The binder covered a surface of ribosomal RNA small subunit methyltransferase J (Terrabacteria group) formed by an N-terminal loop, a central helix, a nearby strand and a later helical segment.

Target sequence: MCLEAGGQSLRGDFTKLLPRLRPSALGRETLVRAARFRRTGGRSETCSETGDLAASAPGKPAEGDCRRSMFPQLTAVDATAGLGEDSLLLAAAGFHVQLCEYNPVIAALLRDALRRAAEIPELEEITGRMRLTEGDSRVLLRGLEEPPDLVLLDPMFPERRKNALSKKKLQLLQRLEQPCEDESGLLRAALDAGPRKIVIKRPVRGDFLAGRRPGYSITGKLIRYDCLVLPEHERMNRGECNHVEHE

Starting sequence of the 64-residue helical minibinder: MDRDEFERALAYLRRAGRRAAREDGDDLPAYERAARAIREAWDRGDRDEVLLLFGAMFIRLRLD

Backbone model:
Amino acid sequence: MCLEAGGQSLRGDFTKLLPRLRPSALGRETLVRAARFRRTGGRSETCSETGDLAASAPGKPAEGDCRRSMFPQLTAVDATAGLGEDSLLLAAAGFHVQLCEYNPVIAALLRDALRRAAEIPELEEITGRMRLTEGDSRVLLRGLEEPPDLVLLDPMFPERRKNALSKKKLQLLQRLEQPCEDESGLLRAALDAGPRKIVIKRPVRGDFLAGRRPGYSITGKLIRYDCLVLPEHERMNRGECNHVEHE
Amino acid sequence: MDRDEFERALAYLRRAGRRAAREDGDDLPAYERAARAIREAWDRGDRDEVLLLFGAMFIRLRLD
Repeated sequence: MCLEAGGQSLRGDFTKLLPRLRPSALGRETLVRAARFRRTGGRSETCSETGDLAASAPGKPAEGDCRRSMFPQLTAVDATAGLGEDSLLLAAAGFHVQLCEYNPVIAALLRDALRRAAEIPELEEITGRMRLTEGDSRVLLRGLEEPPDLVLLDPMFPERRKNALSKKKLQLLQRLEQPCEDESGLLRAALDAGPRKIVIKRPVRGDFLAGRRPGYSITGKLIRYDCLVLPEHERMNRGECNHVEHE
Repeated sequence: MDRDEFERALAYLRRAGRRAAREDGDDLPAYERAARAIREAWDRGDRDEVLLLFGAMFIRLRLD
């Protein structure tokens, strides 16, 4: 067989991420920092440092202790999973991650990478927190029975190649990939799912997704993570069947 | 990878190749040879080769 694409193949290998999964390295990942939950009222409440949790425990089983860090039981949706590297970081940080990938080729490559990683002792527990769905993430987000804690959006494609294309070819590529047309629809679906936070992956100097200003951003060297924190009022509307209003 | 997943991925690649050939004048026979090689690898049970060729053809279509 002599099919060659510049001497490269898009076959994922999660073992290449192992150095980044060590606890100290993982905690320094900009994505993981963006994904952490800040306690509401929380820093001054830093309720933590006094152990006032005992006051809240009587009304709830010991299991009812609120986990506002990366402890288990947090859920995330990676709406643009790609080859799953960001999802692996989130899973290593403790999230149970629902990955969604629309492209059947990428989904097949990702499923294979997950299968191989699950046989590696260092990755077995992490991949056990990851579940892949091939499909439209907007449909998945609308179909969730409960709001996730986090939604991760990375709607960008590296489109440098298209800069050399004619205008006509660019229009046709929009139909094939459709990254720009999907930005508003994807953001709407993420908002409608009612997560506590949406993390949006952007180039450091890129515009805001669909023009939506984030609550804050965490910037690495090449990637900016725009964070939208949803007020509890907007999240509570998820459980209500609203009529088709003028929203 | 089950058969339904394989058929969806291969169908995507064949459609993308035909589109590229029609619209960009790319080498349609090369894409059809690649698709044939992928099916042959599947038919002989070589799942590793199927996945390798999936990734290679996908990259080629993105570079053109």

Binding was never measured; all structures and outcomes were computed predictions. Each design was compared with its parent, the best design up to that point.

## Design 1: Leu63→Phe

Binder Leu63, in helix 3, grazed target Ala5 and Arg161. The predicted effect of Leu63→Phe on binding was neutral, and the parent was retained. The binder shifted and the ring only brushed target Lys169, apparently gaining little from its size.

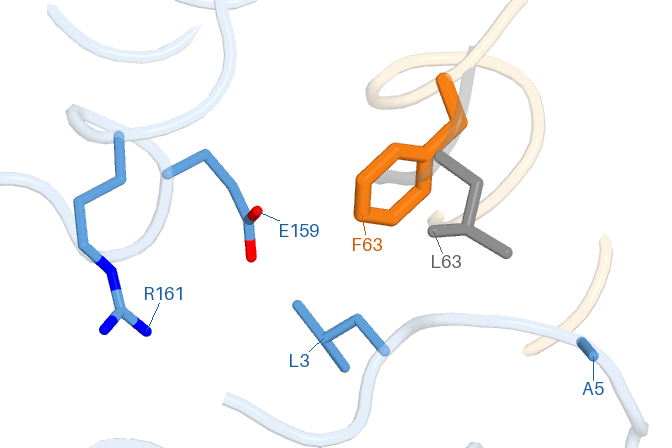
Leu63→Phe (old side chain gray, new orange) with target Leu3, Ala5, Glu159 and Arg161 (blue). In every panel, a dashed line is a polar contact in that particular model; only those that persist from model to model count as bonds in the text.

## Design 2: Phe54→Ile

Binder Phe54, in helix 3, rested against target Ala108. For Phe54→Ile, the computed verdict was favorable, and this design became the parent. Isoleucine made only light contact with target Val105, so the gain may have come from an accompanying shift in pose.

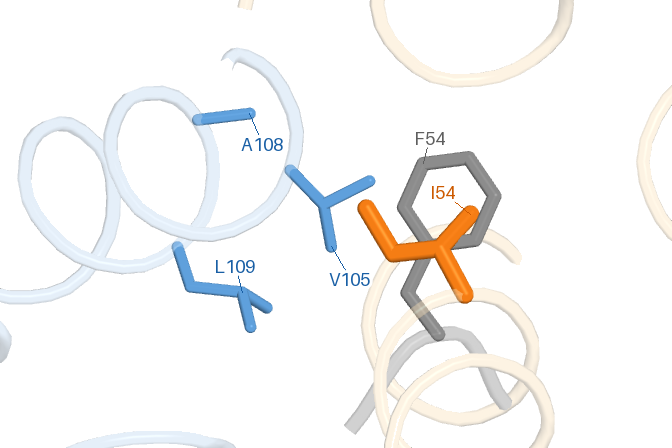
Phe54→Ile with target Val105, Ala108 and Leu109.

## Design 3: Glu23→Trp

Binder Glu23, in helix 1, had no consistent target contact. Glu23→Trp was predicted to be highly detrimental to binding. Tryptophan found no partner either. Binder Leu52 gained contact with target Arg11 and binder Glu5 lost its packing against target Arg111, but these changes did not clearly explain the loss.

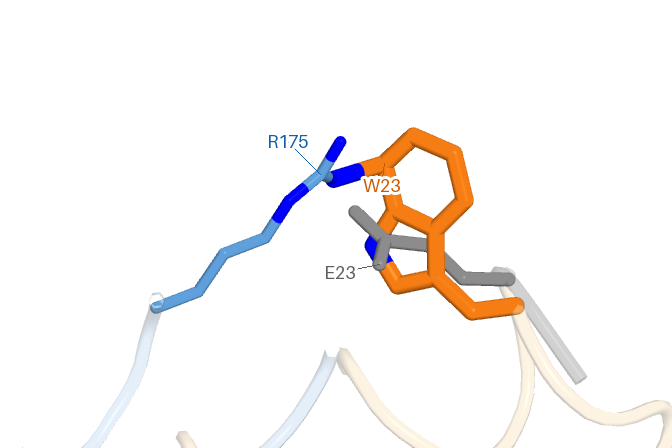
Glu23→Trp with target Arg175, the parent superimposed on the new pose.

## Design 4: Asp48→Tyr

Binder Asp48, in helix 3, formed a salt bridge with target Arg11. After Asp48→Tyr, modelled binding deteriorated sharply. The binder could no longer be placed reliably, plausibly because a bulky neutral ring could not replace a carboxylate beside the target's arginines.

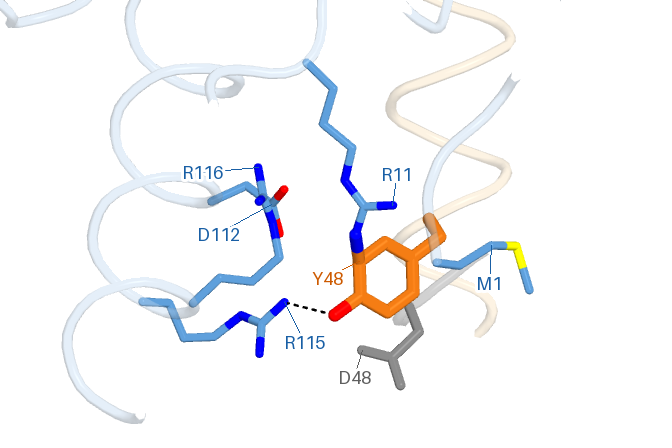
Asp48→Tyr with target Arg11, Asp112, Arg115 and Arg116.

## Design 5: Arg8→His

Binder Arg8, in helix 1, made a salt bridge to target Glu134. The predicted effect of Arg8→His was a large reduction in binding. In a shifted pose, histidine contacted target Pro104 and hydrogen-bonded to Glu134, but this shorter, mostly neutral side chain probably could not match the charge pair.

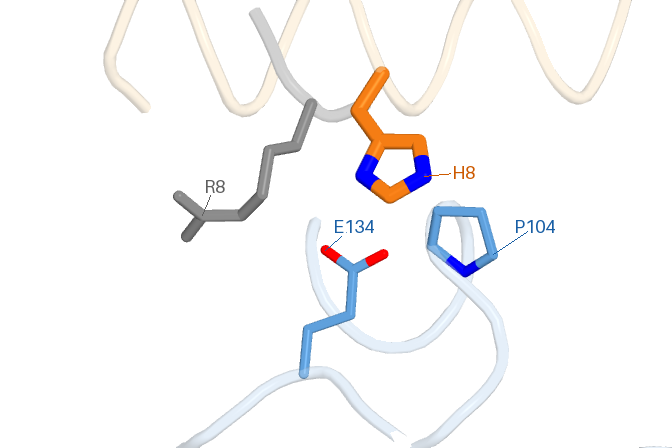
Arg8→His with target Pro104 and Glu134.

## Design 6: Ala34→Asp

Binder Ala34, in helix 2, made no persistent target contact. The computed verdict on Ala34→Asp was favorable, and the mutation was carried forward. Aspartate also lacked a stable partner, leaving the gain unexplained by contacts.

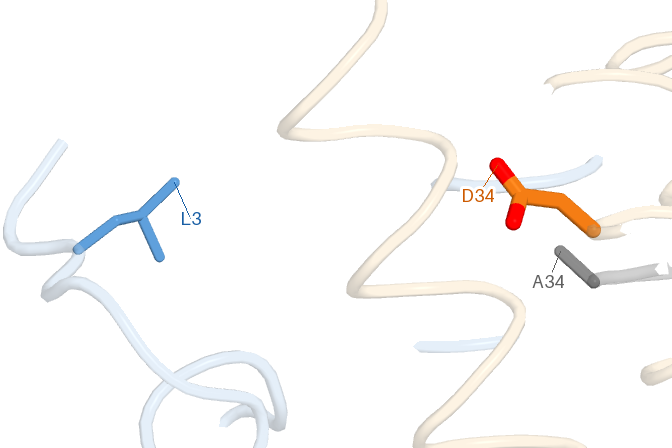
Ala34→Asp with target Leu3.

## Design 7: Tyr12→Glu

Binder Tyr12, in helix 1, lay against target Asn103, Pro104, Val105 and Leu176, hydrogen-bonding to Asn103 and the Leu176 backbone. Tyr12→Glu was expected to be detrimental to binding. Glutamate kept only the Pro104 and Val105 contacts; losing both hydrogen bonds and placing charge on a nonpolar patch were the likely costs.

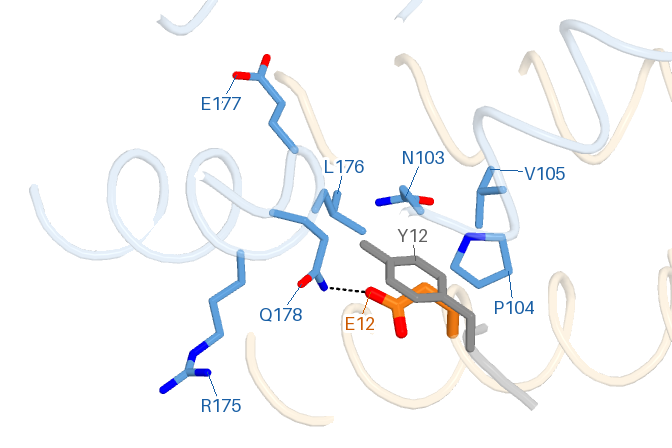
Tyr12→Glu with target Asn103, Pro104, Val105 and Leu176.

## Design 8: Ala56→Glu

Binder Ala56, in helix 3, lightly contacted target Leu10. After Ala56→Glu, predicted binding remained comparable, and the parent stood. The pose moved and glutamate skimmed target Gly7 and Gln8, suggesting room for a charge but no strong partner.

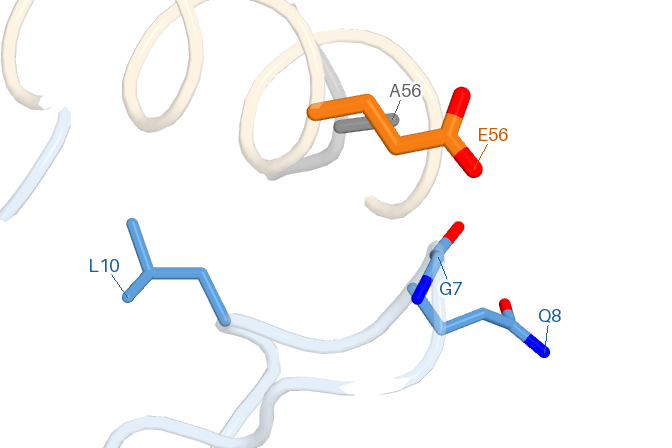
Ala56→Glu with target Gly7, Gln8 and Leu10.

## Design 9: Leu51→Phe

Binder Leu51, in helix 3, sat against target Arg11 and Asp112. The modelled effect of Leu51→Phe was neutral, so leucine stayed. Phenylalanine kept both contacts, while binder Asp48 gained packing against Arg11. Either hydrophobic side chain seemed to fit.

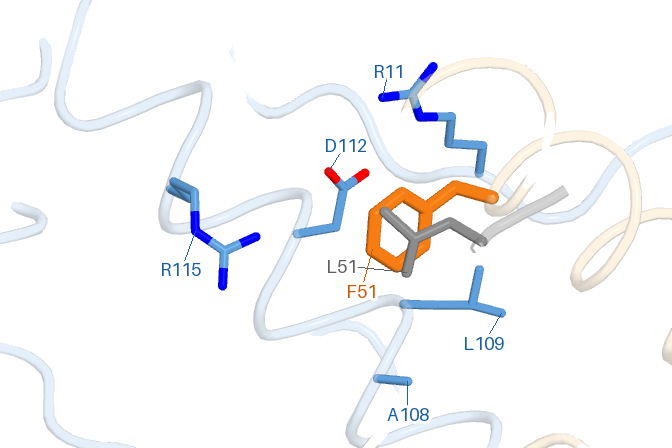
Leu51→Phe with target Arg11, Ala108, Leu109 and Asp112.

## Design 10: Gly55→Phe/Ala56→Ile

In helix 3, binder Gly55 grazed target Leu10 and Leu109, and binder Ala56 grazed Leu10. For Gly55→Phe/Ala56→Ile, the predicted verdict was strongly unfavorable. Phenylalanine pressed against both leucines, isoleucine had no lasting contact, and the binder moved. Added bulk may have displaced the helix, although neither mutation was tested alone.

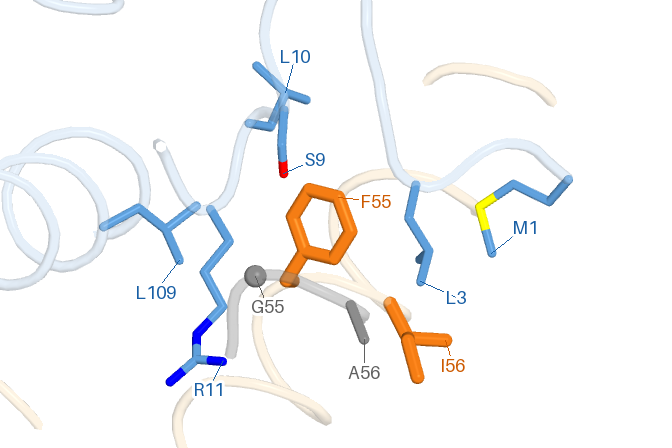
Gly55→Phe/Ala56→Ile with target Ser9, Leu10, Arg11 and Leu109.

## Design 11: Tyr12→Leu

Binder Tyr12 linked target Asn103, Pro104 and Val105 with Leu176. Tyr12→Leu was predicted to be severely detrimental to binding. Leucine retained only Pro104 and Val105. In the altered pose, binder Arg15 formed a salt bridge with target Glu177, and binder Ala16 and Arg19 met target Arg175 and Gln174, respectively. These gains apparently could not replace tyrosine's reach and hydrogen bonds.

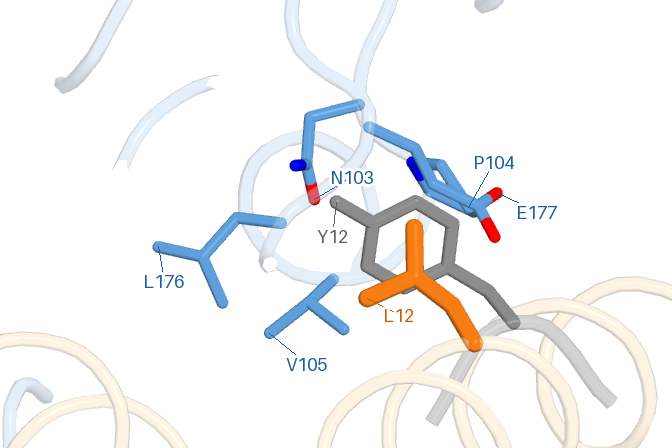
Tyr12→Leu with target Asn103, Pro104, Val105, Leu176 and Glu177.

## Design 12: Glu23→Phe/Ile54→Phe

Binder Glu23 lacked a regular partner, and binder Ile54 brushed target Val105. After Glu23→Phe/Ile54→Phe, computed binding improved, and both mutations were kept. Phe23 grazed target Lys168, the restored Phe54 again met target Ala108, and binder Ala56 gained a backbone hydrogen bond to target Ser9. Neither mutation could be credited alone; since isoleucine had earlier been preferred at 54, that choice may depend on context.

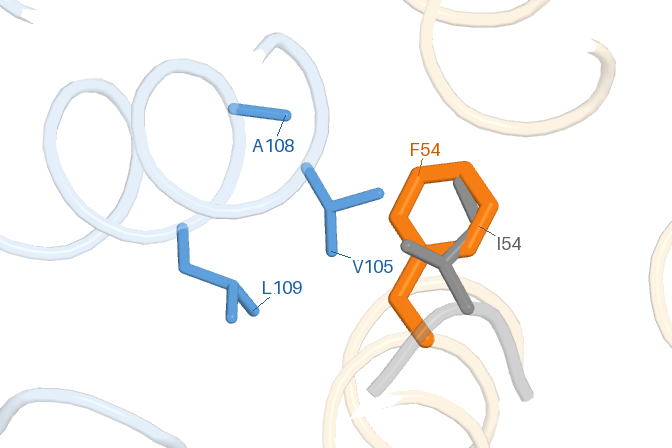
Ile54→Phe with target Val105, Ala108 and Leu109.

## Design 13: Asp34→Leu

In this parent, binder Asp34 lay against target Leu3. The predicted effect of Asp34→Leu was a large reduction in binding. Leucine lost that contact and only skimmed target Glu4, suggesting that a small acidic group suited the position better than a hydrophobic one.

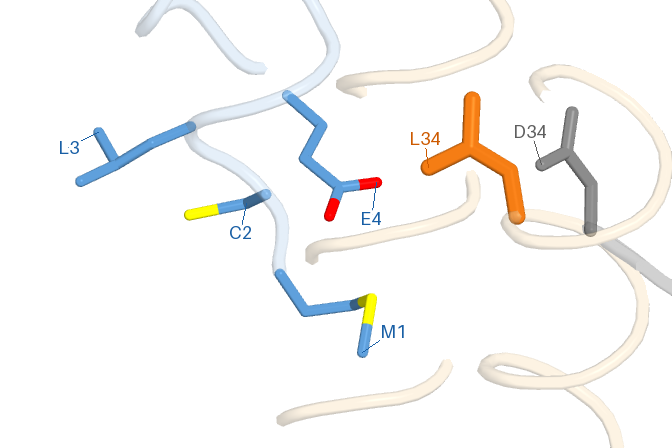
Asp34→Leu with target Met1, Cys2, Leu3 and Glu4.

## Design 14: Arg33→Val

Binder Arg33, in helix 2, did not consistently touch the target. The computed verdict on Arg33→Val was unfavorable. Valine made no stable contact either, yet the pose changed. Its lower helix propensity may have unsettled the binder.

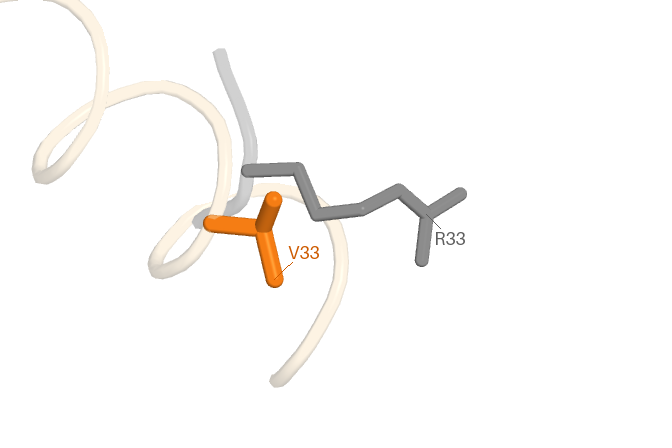
Arg33→Val, with no target residue close enough to draw.

## Design 15: Ala37→Lys

Binder Ala37, in helix 2, had no lasting target contact. Ala37→Lys was expected to be neutral for binding and was not kept. Lysine likewise found no partner, consistent with a position outside the interface.

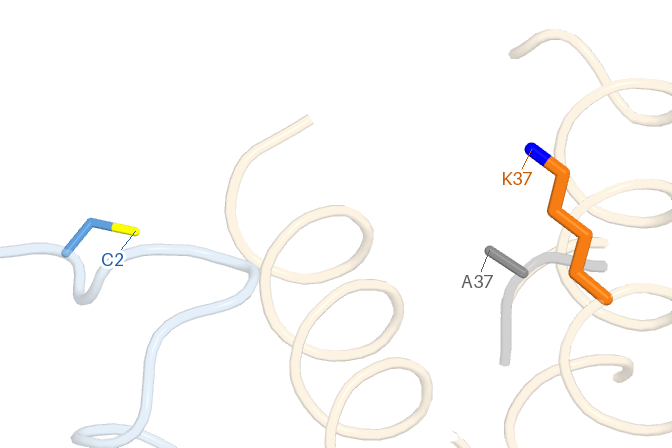
Ala37→Lys with target Cys2.

## Design 16: Leu51→Lys/Leu61→Ala

In helix 3, binder Leu51 contacted target Arg11, Leu109 and Asp112, whereas binder Leu61 had no regular partner. After Leu51→Lys/Leu61→Ala, predicted binding deteriorated greatly. No reliable placement of the binder emerged. Lysine may have brought unwelcome charge beside Leu109 and Arg11, or alanine may have loosened the binder's fold; the effects were not separated.

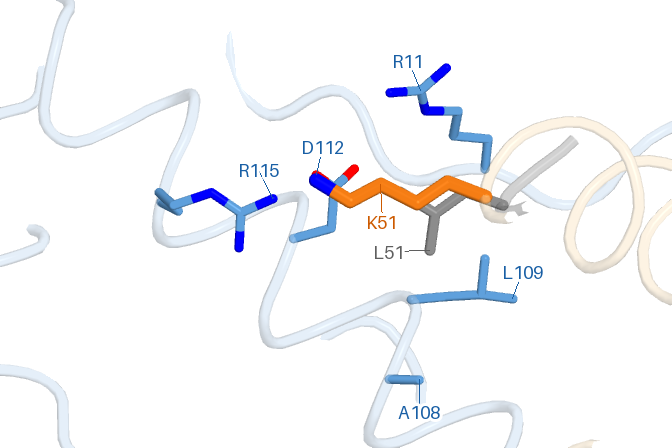
Leu51→Lys, overlaid on the parent's pose, with target Arg11, Leu109 and Asp112.

## Design 17: Asp34→Arg

Binder Asp34, still resting on target Leu3, had its charge reversed. The modelled effect of Asp34→Arg was a steep reduction in binding. The binder's position became uncertain. Aspartate had now outperformed alanine, leucine and arginine, suggesting a preference for negative charge, although no salt bridge accounted for it.

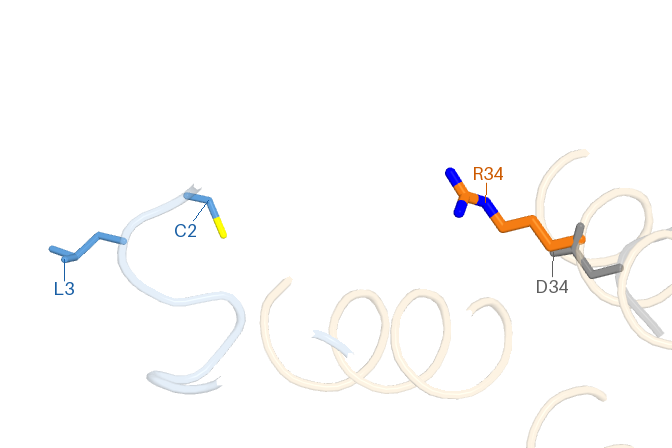
Asp34→Arg with target Cys2 and Leu3.

## Design 18: Ile59→Lys/Arg62→Phe

In helix 3, binder Ile59 lay along target Gln8, Ser9 and Leu10, while binder Arg62 grazed target Met156, Leu173 and Leu176. Ile59→Lys/Arg62→Phe was predicted to be beneficial for binding, and both mutations were kept. Lysine retained Gln8 and Ser9, and phenylalanine nestled against target Leu172, Leu173 and Leu176. Binder Arg60 and Leu61 gained backbone hydrogen bonds to target Lys169, and binder Leu63 reached target Leu10. An aromatic ring plausibly suited the leucine cluster, and lysine the polar loop, but neither contribution was isolated.

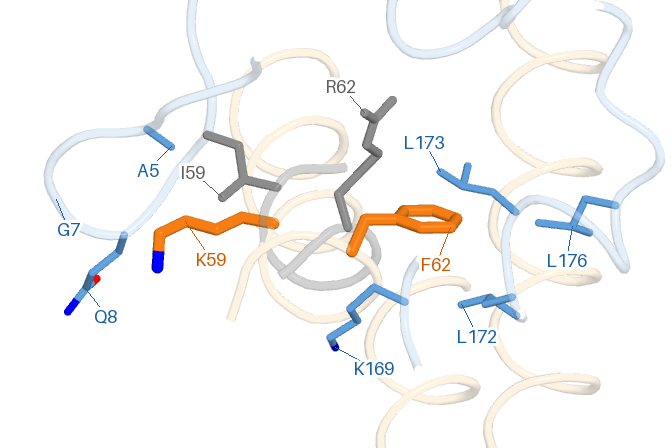
Ile59→Lys/Arg62→Phe with target Gln8, Lys169, Leu172, Leu173 and Leu176.

## The best design and the target's preferences

Design 18 was the best overall, with far better predicted binding than the start, from which it differed by Glu23→Phe/Ala34→Asp/Ile59→Lys/Arg62→Phe.

Final sequence: MDRDEFERALAYLRRAGRRAARFDGDDLPAYERDARAIREAWDRGDRDEVLLLFGAMFKRLFLD

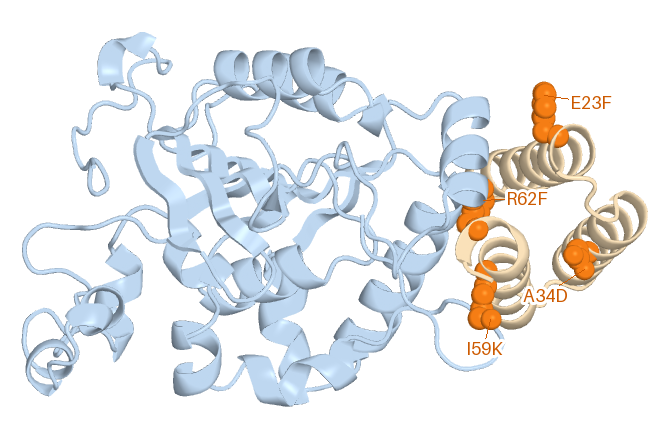
The final complex, with the target pale blue, the binder pale orange and side chains differing from the start as orange spheres.

The predictions favored a hydrophobic face on binder helices 1 and 3, bordered by salt bridges. Binder Ala9, Leu13, Leu51, Phe54 and Phe58 covered the target's central helix, while position 12 called for tyrosine's combination of ring and hydroxyl. Binder Glu5, Arg8 and Asp48 paired with target Arg111, Glu134 and Arg115, respectively, in the final complex. Aspartate was preferred at binder position 34. As members of paired mutations, binder Phe62 was favored on the target's leucine cluster, Lys59 along its N-terminal loop, and Phe23 against its Arg175.

The predictions argued against removing the charges at binder positions 8 and 48, shortening Tyr12, or placing tryptophan at 23, valine at 33, or leucine or arginine at 34. They also disfavored lysine at 51 combined with alanine at 61, and joint enlargement of Gly55 and Ala56, whose backbones ultimately hydrogen-bonded to target Leu10 and Ser9.